A tyrosine on one of the target's helices, with a lysine and an arginine close by, offered a binder an aromatic surface edged with positive charge. The target was a heavy metal-responsive transcriptional regulator from a Chloroflexota bacterium, and its partner was an 82-residue minibinder. All the structures and outcomes here came from computation, and none was measured at the bench.

Here was the target: MSKPRDRLRIGDVARESGVSVKALRYYETLGLVSPSGRTEAGYRLYSDDSLDRLRFVHQAQALGLPLRDIGEIIRIREGGRTPCEHVRGLVARQITALDAKVEQLDDLRRRLVALQSSLQQSDNGQLAAGIICPCLQAESEHSSVNGQHRAEPGLARHWTGRGPSTVTA

And here was the starting binder: QFLLFDDEEQRERAREFFETLDELFNELADKLGFSPDDDPGDDGDAAFNAVIQYVEERFSGYFSEDQMAYLFDAYFQRNDDQ

That tyrosine was Tyr26. At the outset, the binder's Phe48, Phe72 and Phe76 gathered around it, while its Asp39, Asp42 and Asp45 formed salt bridges in the target's Arg38 and Arg44 patch. Each step made one or more swaps in the incumbent, the best binder so far.

The first step, Asp6Glu/Asp73Tyr, ranked lower and was dropped. Asp73, on the binder's third helix, had hydrogen-bonded to the target's Tyr26 and the backbone of Leu67. Tyrosine lost both bonds and lay against the target's Gln61, perhaps too bulky for the spot. Position 6 had hardly any contact, but its share could not be separated.

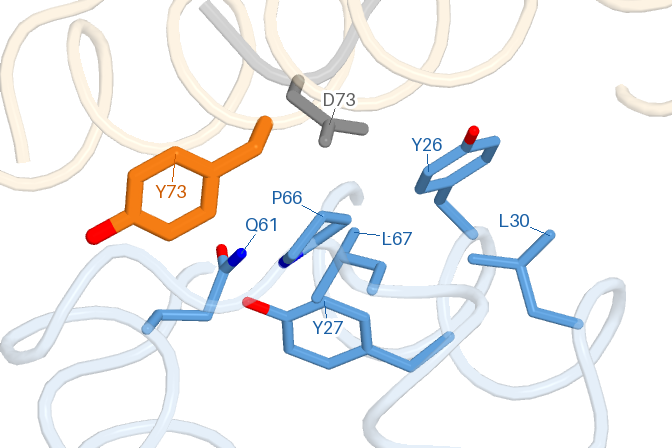
Asp73Tyr near the target's Tyr26, Gln61 and Leu67, with the old side chain gray, the new one orange and target residues blue. Each close-up shows one of several predicted models, with close polar atoms joined by dashes; only those that persist from model to model count as bonds in the text.

With Gly41Met/Asp73Glu the ranking stood still, and the incumbent stayed. Glu73 kept the bond to the target's Leu67 backbone and traded Tyr26 for Gln61. Met41, in a loop, settled on the target's Ala41 and Tyr43. As the binder shifted, its Asp39 exchanged the target's Arg44 for Arg9, so gains and losses may have cancelled.

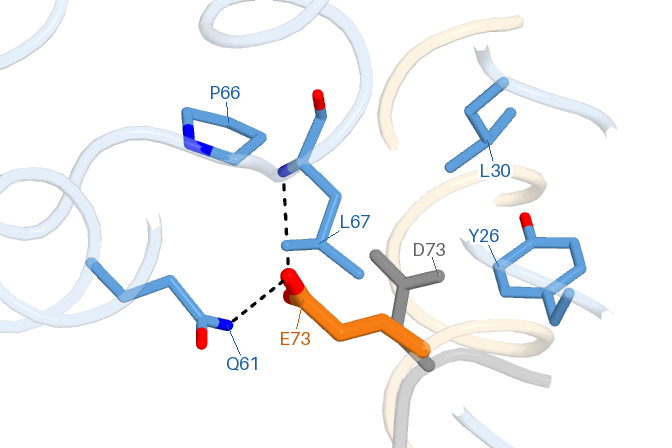
Asp73Glu beside the target's Tyr26, Gln61 and Leu67.

Gly44Val/Phe76Met was favored by the calculation and became the incumbent. On the second helix, position 44 lost its backbone hydrogen bond to the target's Arg25. On the third, Met76 kept phenylalanine's contacts with the target's Lys22 and Tyr26, adding Ala23 and a backbone bond to Ser20. The binder also moved, bringing its Ile52 onto Tyr26. A flexible methionine plausibly fitted better than a rigid ring, though neither swap was tried alone.

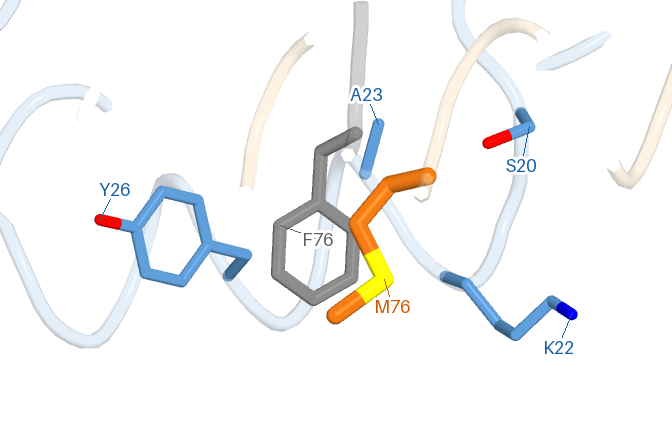
Phe76Met among the target's Ser20, Lys22, Ala23 and Tyr26.

Asp45Glu/Ala69Phe was expected to hurt badly, and was discarded. Asp45, on the second helix, had paired with the target's Arg25, Arg38 and Arg44. The longer glutamate lost Arg25 and came near the target's Glu28, a like charge. Phe69, on the third helix, pressed on the target's Tyr26 and Leu30 where alanine had only grazed the surface. Either repulsion or crowding could have been responsible.

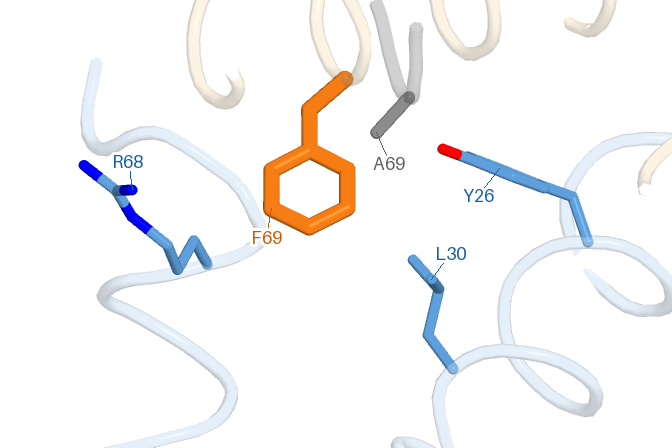
Ala69Phe with the target's Tyr26, Leu30 and Arg68.

Phe34Tyr/Asp45Asn/Asn79Glu was far less likely to bind, by the model, and went no further. No reliable placement emerged, so there were no new contacts to read. Positions 34 and 79 had contributed little contact, which made neutralizing Asp45 among the target's arginines the natural suspect, though an unproven one.

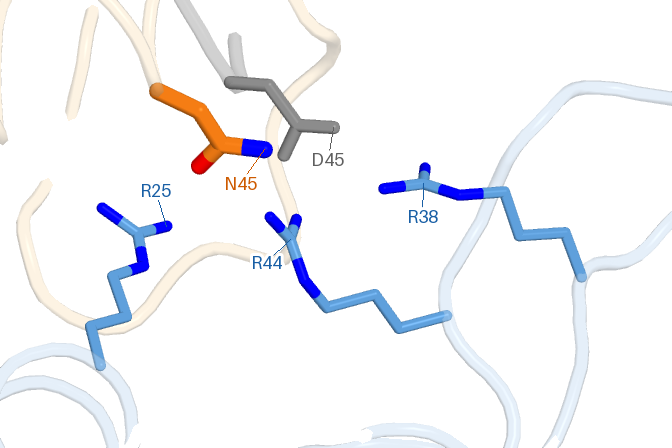
Asp45Asn with the target's Arg25, Arg38 and Arg44.

The calculation strongly disfavored Asn49Gln/Asp66Ser, leaving the incumbent in place. Position 49, on the second helix, only skimmed the target in either form. Asp66, at the near end of the third helix, had rested on the target's Pro66, which serine scarcely reached. The binder moved, and its Asp73 slipped off the target's Tyr27. These small changes did not readily explain so large a fall.

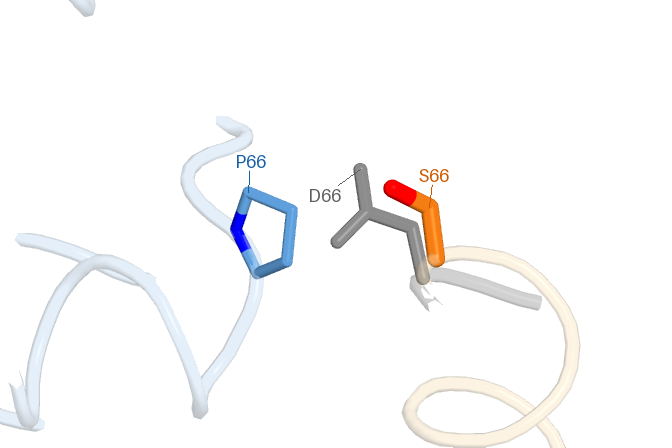
Asp66Ser by the target's Pro66, with the old binder overlaid on the new pose.

A lone swap, Phe34Leu, ranked lower and was not kept. This loop phenylalanine had just brushed the target's Lys22, and leucine made no lasting contact. The binder shifted, gaining a salt bridge from its Asp42 to the target's Arg38 but losing the packing of Asp73 on Tyr27. The ring may have been supporting the binder's own shape.

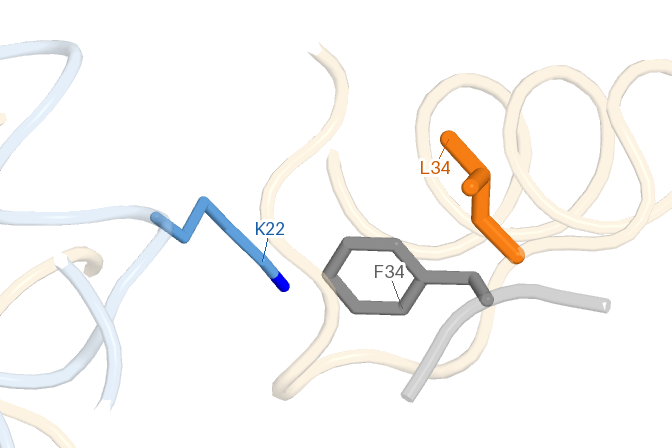
Phe34Leu near the target's Lys22.

Asp73Val made the binder more likely to bind, by the model, and took over as incumbent. Aspartate had by then been hydrogen-bonding to the target's Tyr27 and Gln61. Valine gave up those bonds and nestled against Tyr26, Tyr27 and Gln61. In the adjusted pose, the binder's Ala69 reached the target's Leu67, and its Phe48 reached Thr29. Burying a charge is costly, so a compact hydrophobic group probably suited this aromatic patch better. Size seemed to matter too, given the earlier pair containing tyrosine.

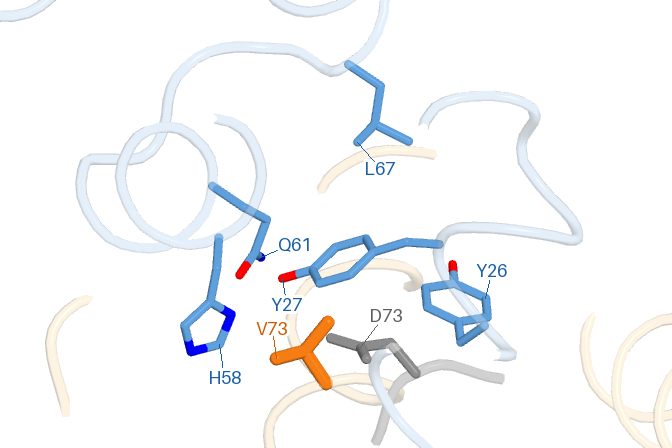
Asp73Val among the target's Tyr26, Tyr27, Gln61 and Leu67.

Leu3Phe/Leu4Ile/Gln67Glu made no real difference to the prediction and was set aside. Leu4, in the binder's opening loop, had glanced off the target's Lys101, and none of the new side chains held a contact. They apparently lay outside the working interface.

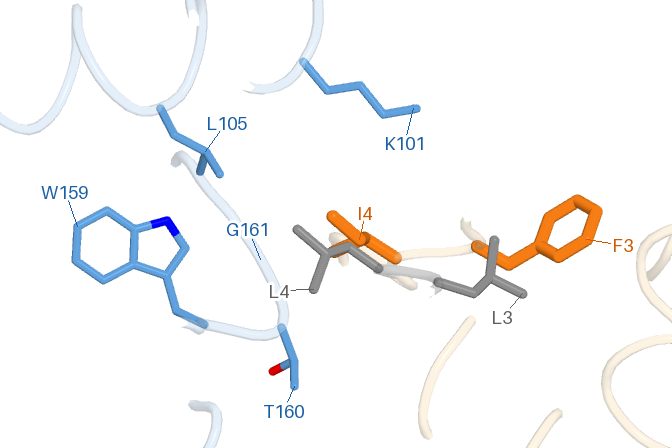
Leu3Phe and Leu4Ile near the target's Lys101, Leu105 and Trp159.

Asn26Asp/Asp39Asn/Tyr75Trp ranked higher, and all three swaps were carried forward. The binder's position 26 stayed clear of the target. Asn39 surrendered aspartate's salt bridges to the target's Arg25 and Arg44, while the neighboring Asp38 picked up Arg9 and Ile10. On the third helix, Trp75 lay against the target's Lys22, which tyrosine had not held, and the binder's Phe25 joined it. Aromatic rings suit lysine's long, positively tipped chain, but no swap could take sole credit.

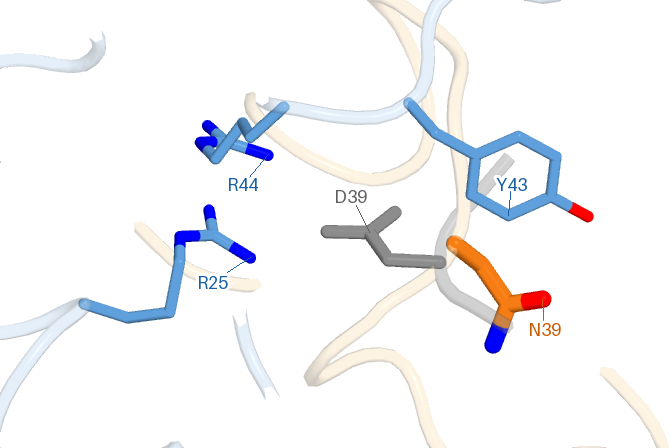
Asp39Asn beside the target's Arg25, Tyr43 and Arg44.

Gln1Pro/Pro40Glu came out level, so the incumbent remained. Position 1 lost a faint touch on the target's Ala62. In the loop, Pro40 had sat on the target's Gly42 and Tyr43. Glutamate kept Tyr43 and formed salt bridges with Arg9 and Arg44. However, the binder's Asp38 lost Arg9 and its Asp45 lost Arg38, suggesting that charge pairs had merely been redistributed.

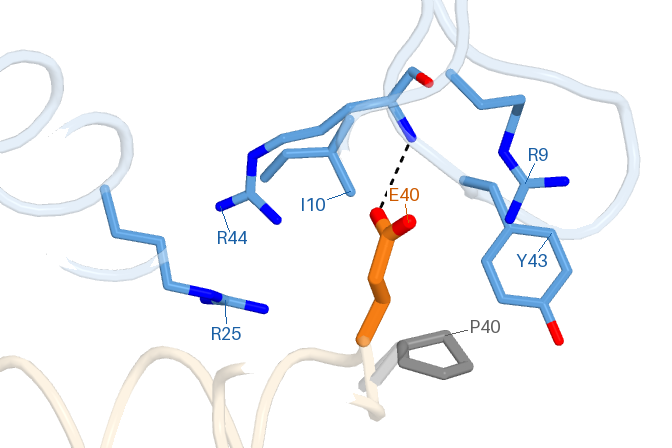
Pro40Glu among the target's Arg9, Tyr43 and Arg44, with the old binder overlaid on the new pose.

Ala69Asp was disfavored and dropped. Alanine had fitted against the target's Tyr26 and Leu67. Aspartate hydrogen-bonded to Tyr26, and in the shifted pose the binder's Glu65 and Asp66 paired with the target's Arg68. But Asp66 lost its bond to the Leu67 backbone, and the binder's Gln77 left the target's His58. The new polar contacts presumably did not repay putting a charge on a greasy surface.

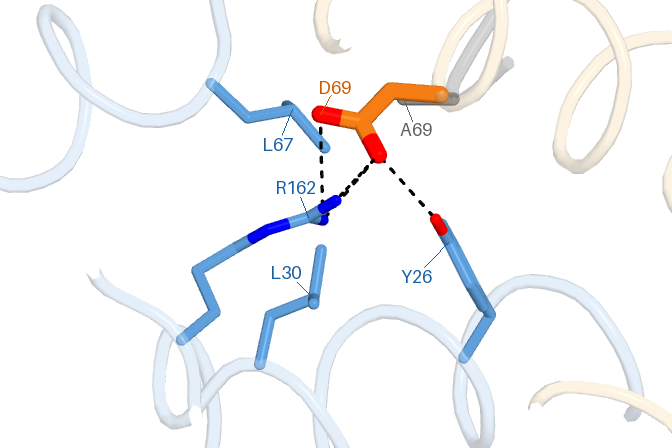
Ala69Asp near the target's Tyr26, Leu30 and Leu67, with the old binder overlaid on the new pose.

Combined as Pro40Glu/Ala69Asp, the two swaps ranked far lower and were rejected. Glu40 touched only the target's Tyr43, while Asp69 left Tyr26 and bonded to the Leu67 backbone. Despite some new contacts, the binder's Phe25, Asp38 and Asp66 came off the target's Lys22, Ile10 and Pro66, respectively. Disturbing both ends of the interface may have compounded the cost.

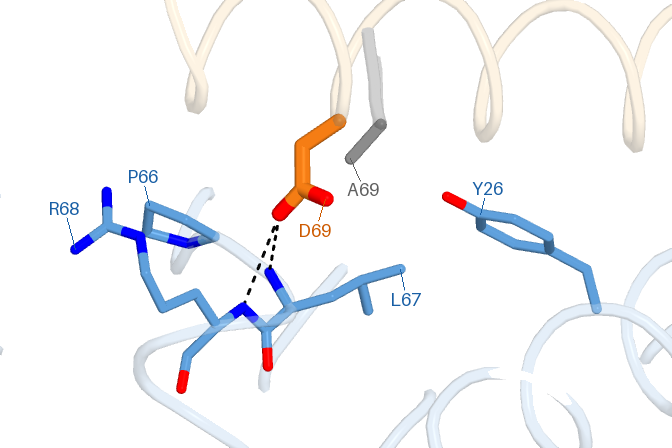
Ala69Asp with the target's Tyr26, Leu67 and Arg68, the old binder overlaid on the new pose.

On its own, Pro40Glu was predicted neither to help nor to hurt, and was not adopted. Glutamate stayed on the target's Tyr43 and bonded to the backbone of Arg44, while the binder's Asp38 again lost Arg9 and Ile10. This looked like an even trade, implying that the previous fall had depended on Asp69.

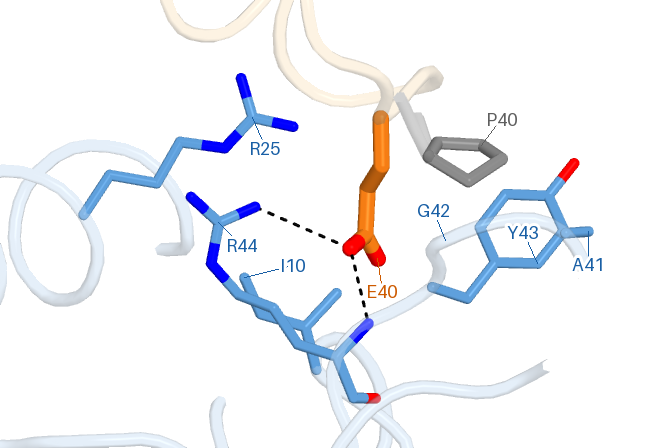
Pro40Glu beside the target's Gly42, Tyr43 and Arg44.

Asp81Pro left the ranking about where it was, and the incumbent held. Neither residue kept hold of the target from the binder's tail. The adjacent Asp80 gained a bond to the backbone of the target's Lys22, with no evident benefit.

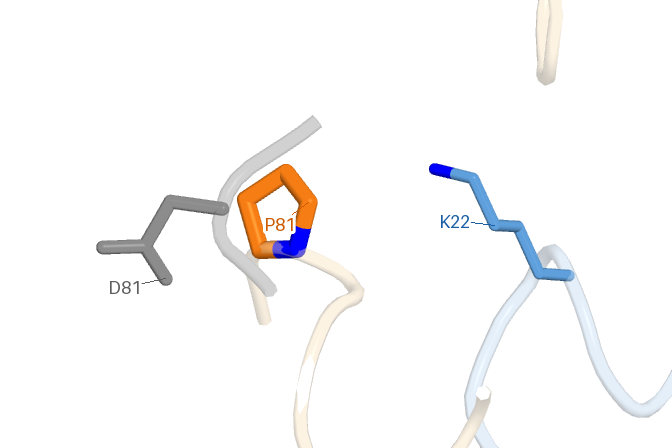
Asp81Pro near the target's Lys22, with the old binder overlaid on the new pose.

The best design overall thus carried Asn26Asp/Asp39Asn/Gly44Val/Asp73Val/Tyr75Trp/Phe76Met. It ranked far above the start, with a confidently predicted interface.

Its sequence was: QFLLFDDEEQRERAREFFETLDELFDELADKLGFSPDDNPGDDVDAAFNAVIQYVEERFSGYFSEDQMAYLFVAWMQRNDDQ

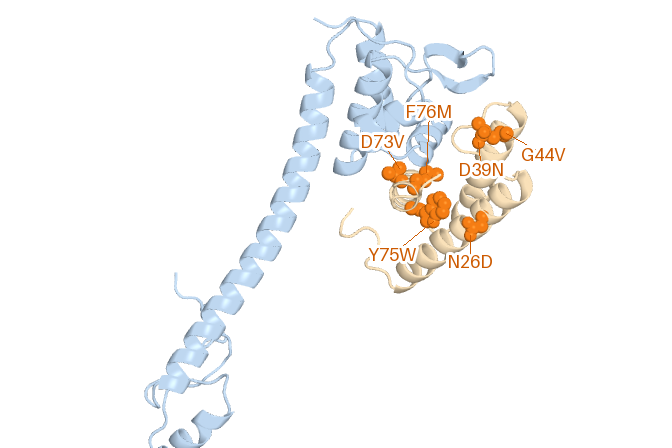
The whole final complex, with the target pale blue, the binder pale orange and side chains that differ from the start as orange spheres.

So what did this target want? The predictions favored a hydrophobic collar around its Tyr26, built from the binder's Phe48, Ile52, Ala69, Phe72, Val73 and Met76. The clearest preferences were for a small, uncharged side chain at 69 and a compact hydrophobic one at 73. The favored design also set aromatic rings at 25 and 75 against the target's Lys22, with Asp66 and Gln77 bonding to target backbone on either side.

Toward the target's arginines, the predictions favored keeping a short acid at 45, supported by Asp38 opposite Arg9, while an extra acid at 40 brought nothing. They argued against aspartate at 69 and leucine in place of Phe34. Less certainly, since those swaps never came alone, they also argued against bulky rings at 69 or 73 and against replacing Asp45 or Asp66.